# Substitutions in a minibinder against bifunctional adenosylcobinamide kinase/adenosylcobinamide-phosphate guanylyltransferase

Target, from Oscillospiraceae (possibly one domain of the enzyme): MTLITGPAFQGKLEYSKKHWPESIEKYFDGEDCDYALAKGADVINNYHHLIRRLLDHSIDPVTYTDELIRINPCCVVIMNDIGSGVIPIEKKDRVWREAVGRCGCLIAEHADRVIRVMCGIPTALKGELP

Starting binder: GAREVVEKARAVVEEYGRLAQLPEEEIRRHKERLEAVAGDMREVSKAFHSIAMRIVRRGREKGIDMKEPKKKFYEVKLAIIAVLAEAYERAHQ

This is the structural model for those sequences.
Amino acid sequence: MTLITGPAFQGKLEYSKKHWPESIEKYFDGEDCDYALAKGADVINNYHHLIRRLLDHSIDPVTYTDELIRINPCCVVIMNDIGSGVIPIEKKDRVWREAVGRCGCLIAEHADRVIRVMCGIPTALKGELP
Amino acid sequence: GAREVVEKARAVVEEYGRLAQLPEEEIRRHKERLEAVAGDMREVSKAFHSIAMRIVRRGREKGIDMKEPKKKFYEVKLAIIAVLAEAYERAHQ
């Protein structure tokens, strides 16, 4: 499993397309994908938005993420870095921020590679760059 | 190579299919074996993915249309995911 993380709009999806060009066959966007079908994905973009949608529908994102890790070990997960910056005022946003952090750590623990992309420049946090 | 990995994947899927048809009580007795088969399937999934991606890359470098091979590789991936999903459900019942 590969985790690609970093701030919004830093070129994470473009980086993924460059190094795993054949992973486009089953691309899912966390903003609007079907939760069950996404578990079979080659790439899940915007995983932090998928987590918000899971929370909105009372689905435990940590349990969902644990299953994804176990059943789809070759998935590329792309998510924003949410835990830096101003702490949200609303409880809903704090719960979401915490859930993104927990799921990201869980993915990173089981991933073969963790890559942070900043301004289009990759840094390997775990494993080696492709 | 690639044929050997596909044959191993098929053999493991067939073994899991036989174990999964057992009565519930017998499944509990074979739980360790079911978990071992699921572990082997995860390693086979990783090996299959690596080989499939290498084949697609080489074909693309040679200018070969890889659309149909990619679809067939994805069908195998979904079959492996289905086995792993069933194993996950049984482990968490």
């Amino acid at each position: 499993m590969t985790l690609i993380t970093g701030p919004a709009f830093q070129g994470k999806l473009e980086y993924s397309k460059k190094h795993w060009p054949e992973s486009i066959e089953k691309y899912f966007d966390g903003e609007d994908c079907d939760y069950a079908l996404a578990k079979g994905a080659d790439v899940i973009n915007n995983y932090h938005h998928l987590i918000r949608r899971l929370l909105d529908h009372s689905i435990d994102p940590v349990t969902y993420t644990d299953e994804l890790i176990r059943i789809n070990p070759c998935c590329v997960v792309i998510m924003n870095d949410i835990g830096s910056g101003v702490i949200p005022i609303e409880k809903k946003d704090r719960v979401w921020r915490e859930a993104v952090g927990r799921c990201g750590c869980l993915i990173a623990e089981h991933a073969d590679r963790v890559i942070r992309v900043m301004c289009g420049i990759p840094t390997a946090l775990k494993g080696e760059l492709p | 190579g690639a044929r050997e990995v596909v044959e191993k994947a098929r053999a493991v899927v067939e073994e899991y299919g036989r174990l999964a048809q057992l009565p519930e009580e017998e499944i509990r007795r074979h739980k360790e074996r079911l978990e071992a088969v699921a572990g082997d399937m995860r390693e086979v999934s990783k090996a299959f993915h690596s080989i499939a991606m290498r084949i697609v890359r080489r074909g693309r470098e040679k200018g070969i249309d890889m659309k149909e091979p990619k679809k067939k590789f994805y069908e195998v991936k979904l079959a492996i995911i289905a086995v792993l999903a069933e194993a996950y459900e049984r482990a968490h019942q």

All structures and effects on binding described here come from a computational model, not from measurement.

## The contact face of helices 3 and 4

Lys70Phe, in binder helix 4, gives a much poorer predicted binder than the starting design. Lys70 lies against target Glu22, and with phenylalanine the model cannot place the binder reliably. An uncharged ring is probably a poor partner for this acidic loop.

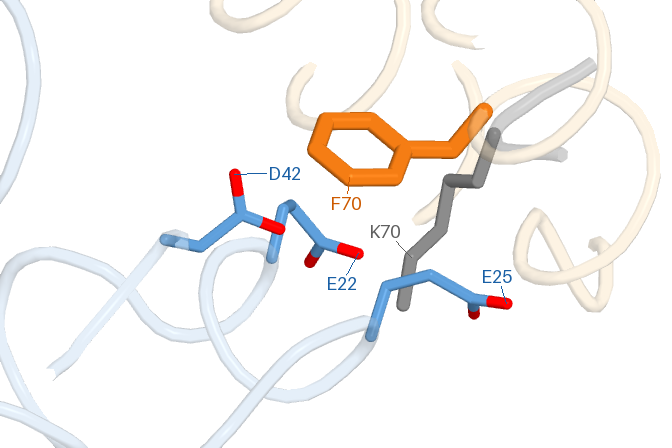
Lys70Phe laid onto the earlier pose near target Glu22, Glu25 and Asp42, with the old side chain gray, the new one orange and target residues blue. Only one of the repeated predictions is pictured each time, with dashes for its possible hydrogen bonds; the description keeps to bonds found in a majority of the models.

Arg42Met+Ile81Tyr makes the design far less likely to bind, by the model. Arg42 in helix 3 only grazes target Arg70 and Pro73, while Ile81 in helix 4 sits against target Gly40, Ile71 and Asn72. The variant has no dependable pose. Tyrosine may crowd the Ile81 site, but the substitutions cannot be judged separately.

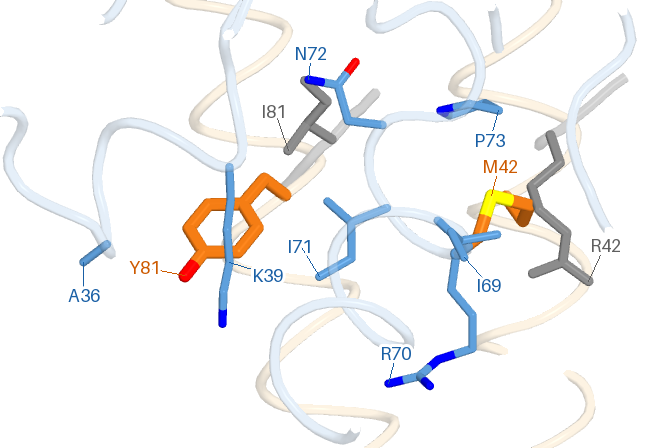
Ile81Tyr and Arg42Met, with target Lys39, Arg70, Ile71, Asn72 and Pro73.

Ser45Asp+Lys70Arg is also a much poorer predicted binder. Ser45 in helix 3 lightly brushes target Pro73 and Cys74, and Lys70 meets target Glu22, but the variant's placement is uncertain. Arginine keeps the positive charge, so its bulkier tip, the new carboxylate beside a nonpolar patch, or both could be responsible.

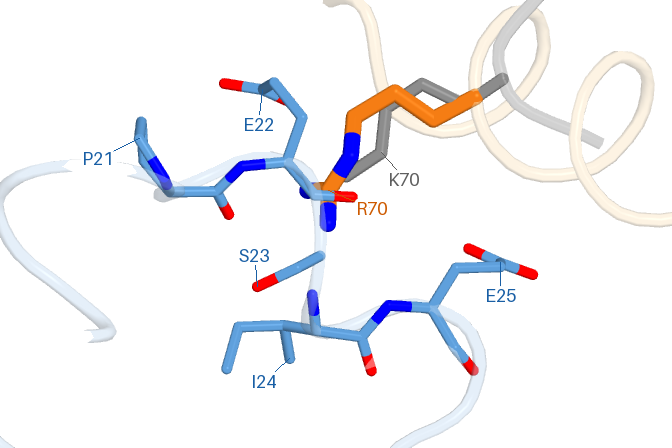
Lys70Arg laid onto the earlier pose, beside the target segment from Pro21 to Glu25.

With Lys77Ile+Tyr88His, both in helix 4, binding becomes far less likely in the model. Lys77 forms a salt bridge with target Asp42 and a hydrogen bond to the Ala41 backbone. Tyr88 hydrogen-bonds to target Asp66 and lies along Glu67 and Arg70. No trustworthy complex emerges, plausibly because isoleucine cannot make lysine's polar bonds and histidine has less reach than tyrosine.

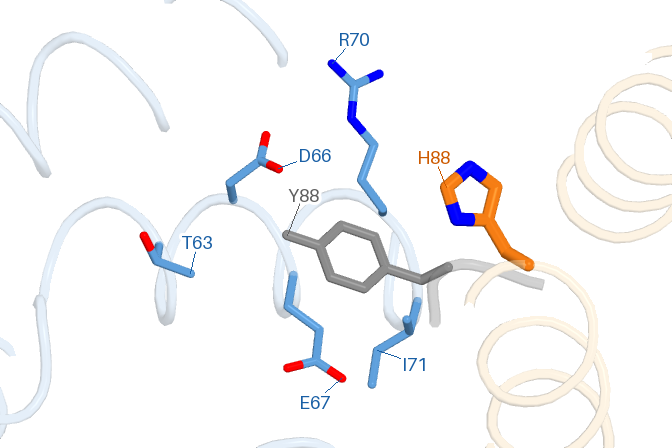
Tyr88His laid onto the earlier pose, near target Asp66, Glu67 and Arg70.

Ser45Ala+Ile81Phe yields a far poorer predicted binder. The light contact of Ser45 with target Pro73 and Cys74 and the fit of Ile81 against target Gly40, Ile71 and Asn72 give way to an unresolved pose. Both aromatic replacements of Ile81 fare badly, suggesting limited room, although each comes with another substitution.

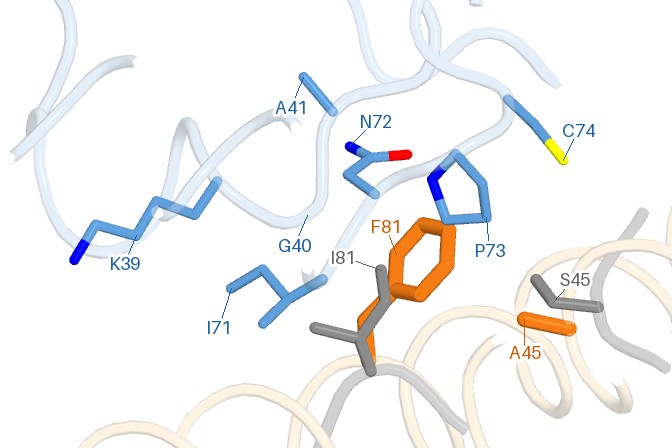
Ile81Phe and Ser45Ala, with target Gly40, Ile71, Asn72, Pro73 and Cys74.

## Around target Gly40, Ile71 and Pro73

Tyr74Phe, in helix 4, is less likely to bind than the starting design, by the model. Tyr74 rests on target Lys26 and hydrogen-bonds to the Gly40 backbone. Without the hydroxyl, the ring instead meets target Ile24, Glu25 and Phe28, and farther along the helix Ala85 and Tyr88 lose their contacts with target Ile71 and Asp66, respectively. The hydroxyl appears to help position the helix.

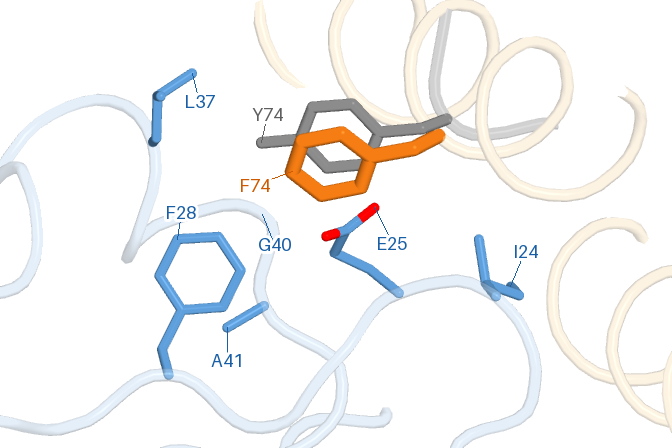
Tyr74Phe, with the old binder laid onto the new pose, near target Ile24, Glu25, Phe28 and Gly40.

Ala85Val, also in helix 4, gives a poorer predicted binder. Either residue touches target Ile71, but with valine, binder Ile81 leaves target Gly40 and binder Tyr88 leaves target Asp66. Binder Arg42 and Lys77 gain contacts without making up the difference. The branched side chain may keep the helix from settling closely.

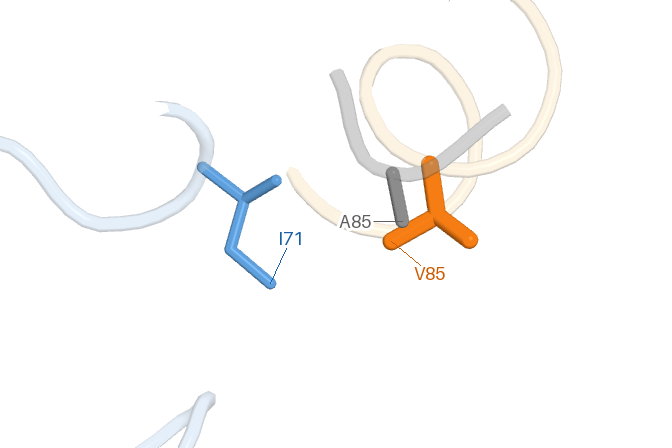
Ala85Val next to target Ile71.

The model rates Lys46Leu+Leu84Pro far less likely to bind. Lys46 in helix 3 lies across target Pro73 and Cys74, and Leu84 covers target Ile71, whereas the variant finds no reliable position. Proline lacks the amide hydrogen needed within a helix and may distort helix 4, though leucine at 46 could also contribute.

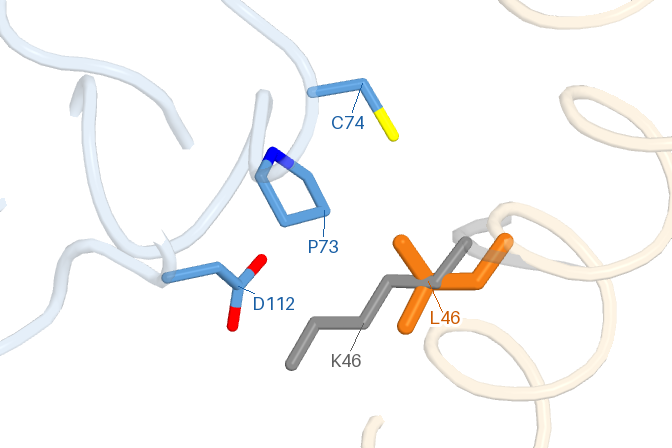
Lys46Leu laid onto the earlier pose, near target Pro73, Cys74 and Asp112.

Lys77His alone produces a much poorer predicted binder. Lys77 bonds to target Asp42 and the Ala41 backbone, and with histidine the model no longer settles on a complex. Histidine is shorter and mostly neutral, so this result, like the earlier one with isoleucine, points to a need for a long, positive side chain.

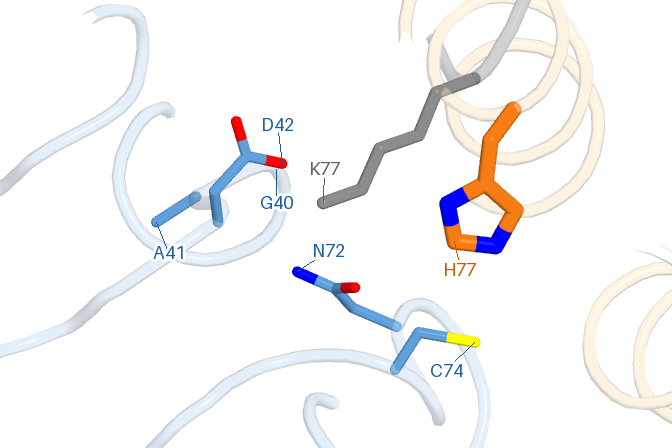
Lys77His beside target Gly40, Ala41, Asp42 and Asn72.

## The target's Glu22–Glu25 loop and the binder's helix 1

Arg18Lys+Met53Lys is more likely to bind, by the model, and replaces the starting design as the best design so far. Position 18 in helix 1 has no lasting target contact with either residue. In helix 3, Met53 touches target Glu22, whereas Lys53 lies along Ile24 and Glu25 and forms a salt bridge with Glu25. That charge pair is a plausible cause, although it is not tested alone. The gain comes despite binder Ile81, Ala85 and Tyr88 each losing some contact.

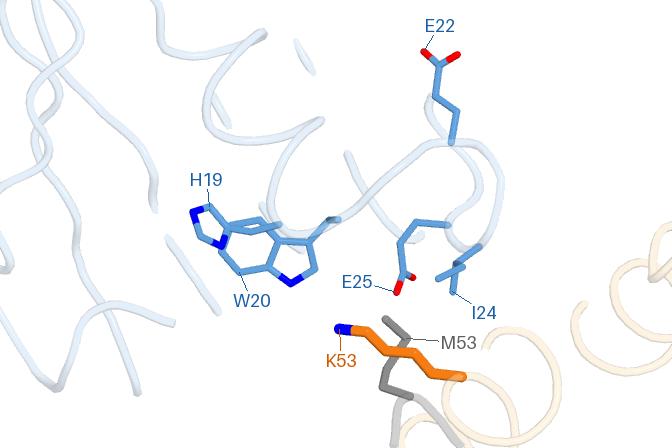
Met53Lys among target Trp20, Glu22, Ile24 and Glu25.

Lys70Ile, made on this new background, is a far poorer predicted binder. Here Lys70 hydrogen-bonds to the backbone of target Glu22 and Ser23 and rests against Ile24 and Glu25. Isoleucine has no side-chain donor and only skims Glu25. Together with the phenylalanine and arginine variants, this suggests that the loop suits lysine's slender chain and terminal amine.

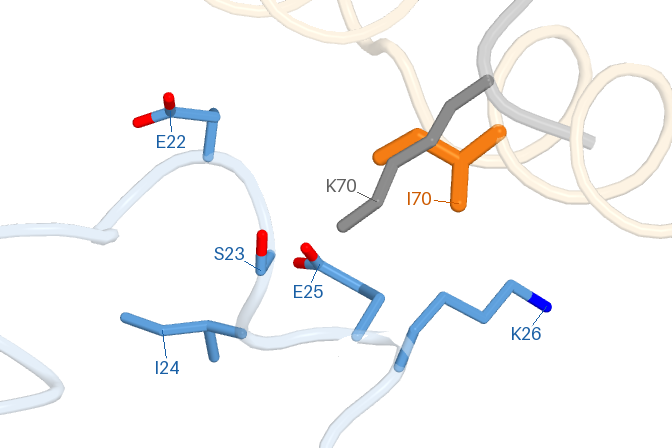
Lys70Ile beside the target loop from Glu22 to Lys26.

Arg10Leu, in helix 1, gives a much better predicted binder and is carried forward. Neither residue makes steady contact with the target. Elsewhere, binder Ile81 returns to target Gly40, Ala85 to Ile71, and Tyr88 regains its hydrogen bond to Asp66, while binder Arg42 and Lys77 give up some contacts. Leucine may act through the binder's own fold, but the contacts do not establish how.

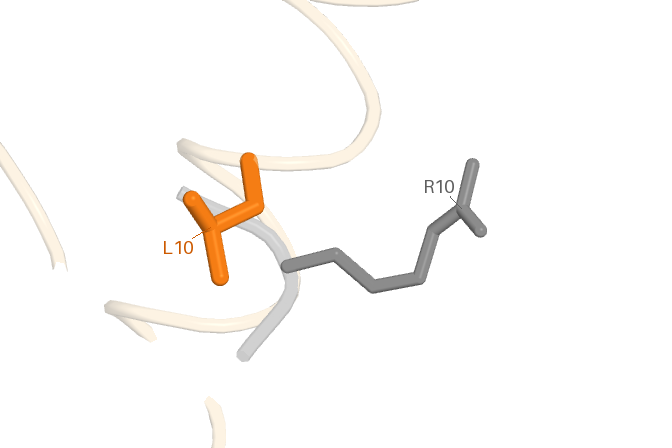
Arg10Leu, with the old binder laid onto the new pose and no target residue close enough to draw.

Ala2Pro+Val56Ile is more likely to bind, by the model, and becomes the best design so far. Position 2, at the start of helix 1 where proline is usually tolerated, stays clear of the target. In helix 3, Val56 scarcely reaches target Ser23, but the longer Ile56 meets Ile24, as binder Arg57 now does too. Better burial of this hydrophobic residue could explain the gain, though a share for Pro2 cannot be excluded.

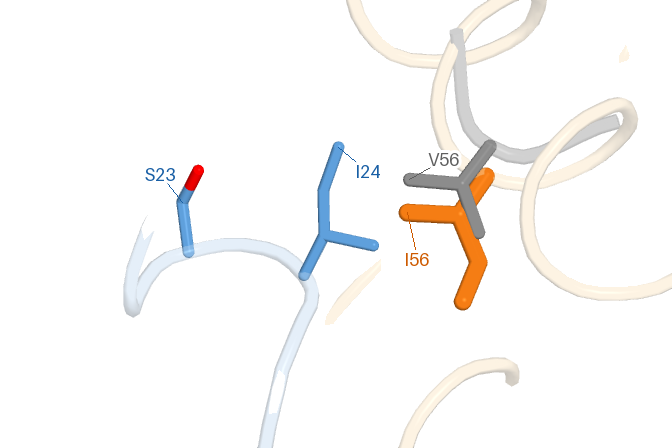
Val56Ile beside target Ser23 and Ile24.

## The target's Asp66–Ile71 helix and flanking loops

Leu84Ile+Tyr88Trp leaves the design far less likely to bind, by the model. Ile84 still touches target Ile71, as leucine does. Trp88 keeps only the contact with target Arg70, losing tyrosine's hydrogen bond to Asp66 and its packing against Asp66 and Glu67. Binder Lys70 also loses its bond to the target Ser23 backbone. The larger ring seems ill matched here, but its effect is not isolated.

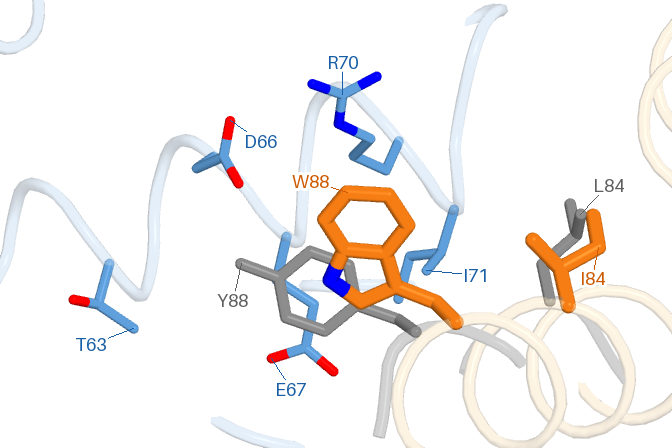
Tyr88Trp and Leu84Ile, with target Asp66, Glu67, Arg70 and Ile71.

Ala85Pro is a much poorer predicted binder than the best design so far. Ala85 fits against target Ile71, while the proline variant cannot be placed with any certainty. Proline probably disrupts helix 4, and the earlier valine result likewise supports a small, helix-favoring residue here.

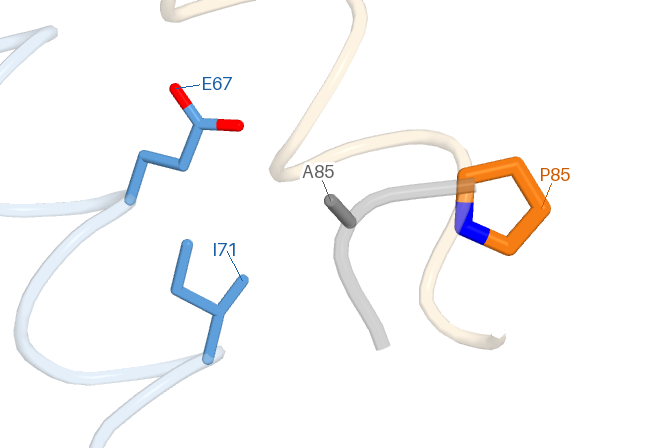
Ala85Pro laid onto the earlier pose, near target Glu67 and Ile71.

Ile56Tyr is about as likely to bind, by the model, so Ile56 is retained. Tyrosine keeps the contact with target Ile24, also touches Ser23 and hydrogen-bonds to its backbone, while binder Lys70 no longer packs against Ser23. The changes may offset each other, and the position evidently has room for a ring.

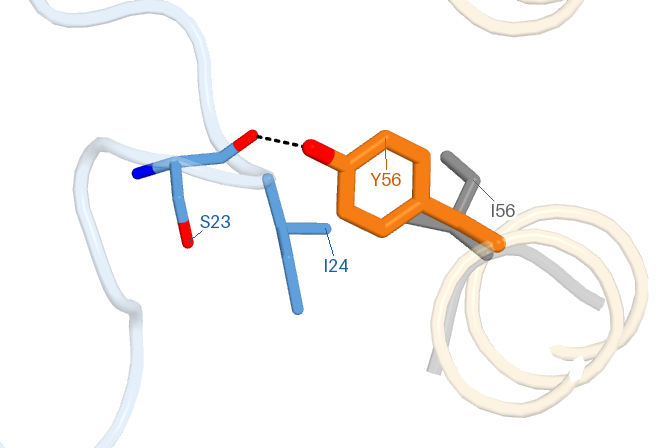
Ile56Tyr beside target Ser23 and Ile24.

Arg57Ile+Tyr74Glu gives a far poorer predicted binder. Arg57 in helix 3 touches target Ile24, and Tyr74 lies on target Lys26 and Gly40 with its hydrogen bond to the Gly40 backbone. The variant's pose is unreliable. Glutamate removes both ring and hydroxyl and brings negative charge near target Glu25 and Asp42, a likely cost, though Ile57 may add to it.

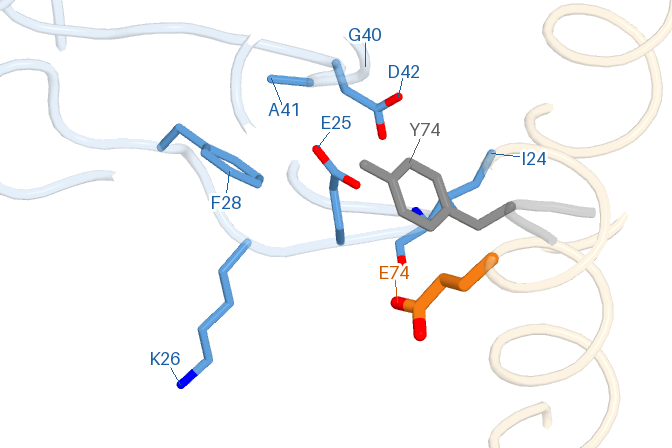
Tyr74Glu among target Glu25, Lys26, Phe28, Gly40 and Asp42.

With Arg42Asp+Lys53Phe, the design is far less likely to bind, by the model. Arg42 now hydrogen-bonds to the backbone of target Ile69 and Arg70 and lies against Arg70 and Pro73, which the short aspartate hardly reaches. Phe53 turns to target Trp20 and Glu22, without lysine's salt bridge to Glu25. Binder Lys46, Arg57 and Lys70 also lose contacts. Either lost positive side chain could account for the decline.

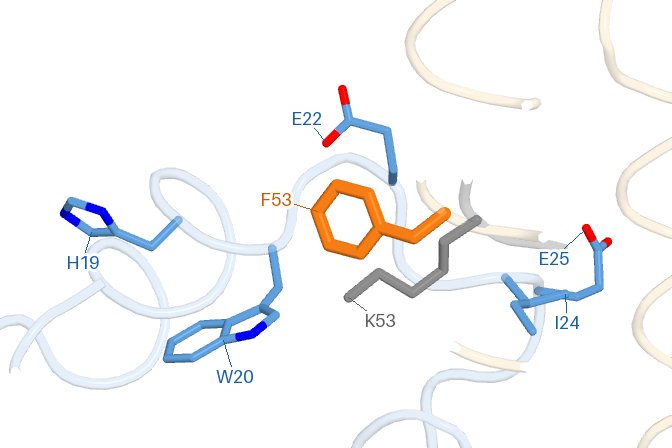
Lys53Phe among target Trp20, Glu22, Ile24 and Glu25.

Lys46Ala is a poorer predicted binder. Lys46 spans target Pro73 and Cys74, whereas alanine makes only faint contact with Cys74. Lysine's hydrocarbon stem presumably covers a patch that a methyl group cannot.

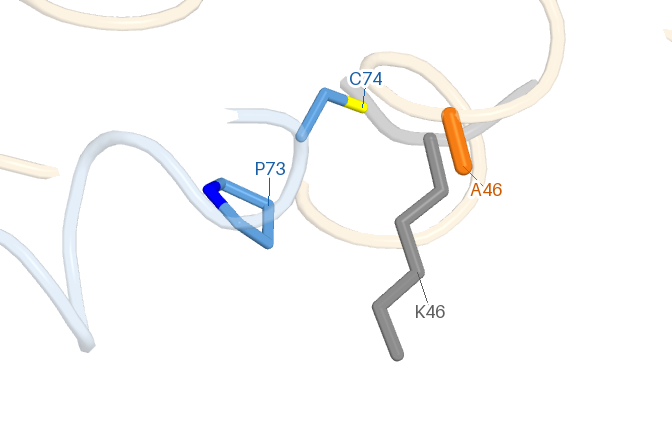
Lys46Ala beside target Pro73 and Cys74.

## The interface as a whole

The best design overall carries Ala2Pro+Arg10Leu+Arg18Lys+Met53Lys+Val56Ile. It is a far better predicted binder than the starting design, and the model is confident of its interface.

Its sequence is: GPREVVEKALAVVEEYGKLAQLPEEEIRRHKERLEAVAGDMREVSKAFHSIAKRIIRRGREKGIDMKEPKKKFYEVKLAIIAVLAEAYERAHQ

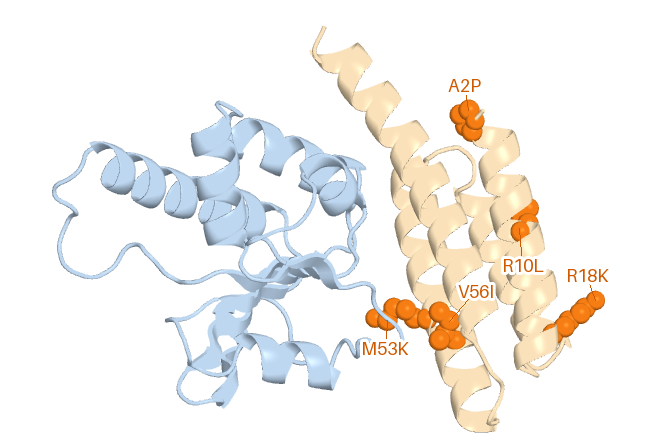
The final complex, with the target pale blue, the binder pale orange and side chains that differ from the start as orange spheres.

The predictions favor long, positive side chains facing the target's acidic loops: Lys70 at the backbone of Glu22 and Ser23, Lys77 at Ala41 and Asp42, and probably Lys53 at Glu25. Binder Tyr74 is favored with its hydroxyl intact, bonding to the target Gly40 backbone. Isoleucine or tyrosine serves at binder position 56, against target Ile24.

Around target Ile71, the predictions favor the close nonpolar fit of binder Ile81, Leu84 and a small Ala85, with Tyr88 reaching target Asp66. Binder Arg42 and Lys46 supply the length to cover target Pro73 and its neighbors. Support for positions 42, 53, 81, 84 and 88 comes only from paired substitutions. Away from the interface, leucine is strongly favored over arginine at binder position 10.

The changes to avoid, by the model, are replacing Lys70 or Lys77, removing the Tyr74 hydroxyl, trimming Lys46 to alanine, enlarging Ala85 and placing proline within helix 4. Aromatic rings at 81 and acidic residues at 42, 45 or 74 also appear unfavorable, on less direct evidence.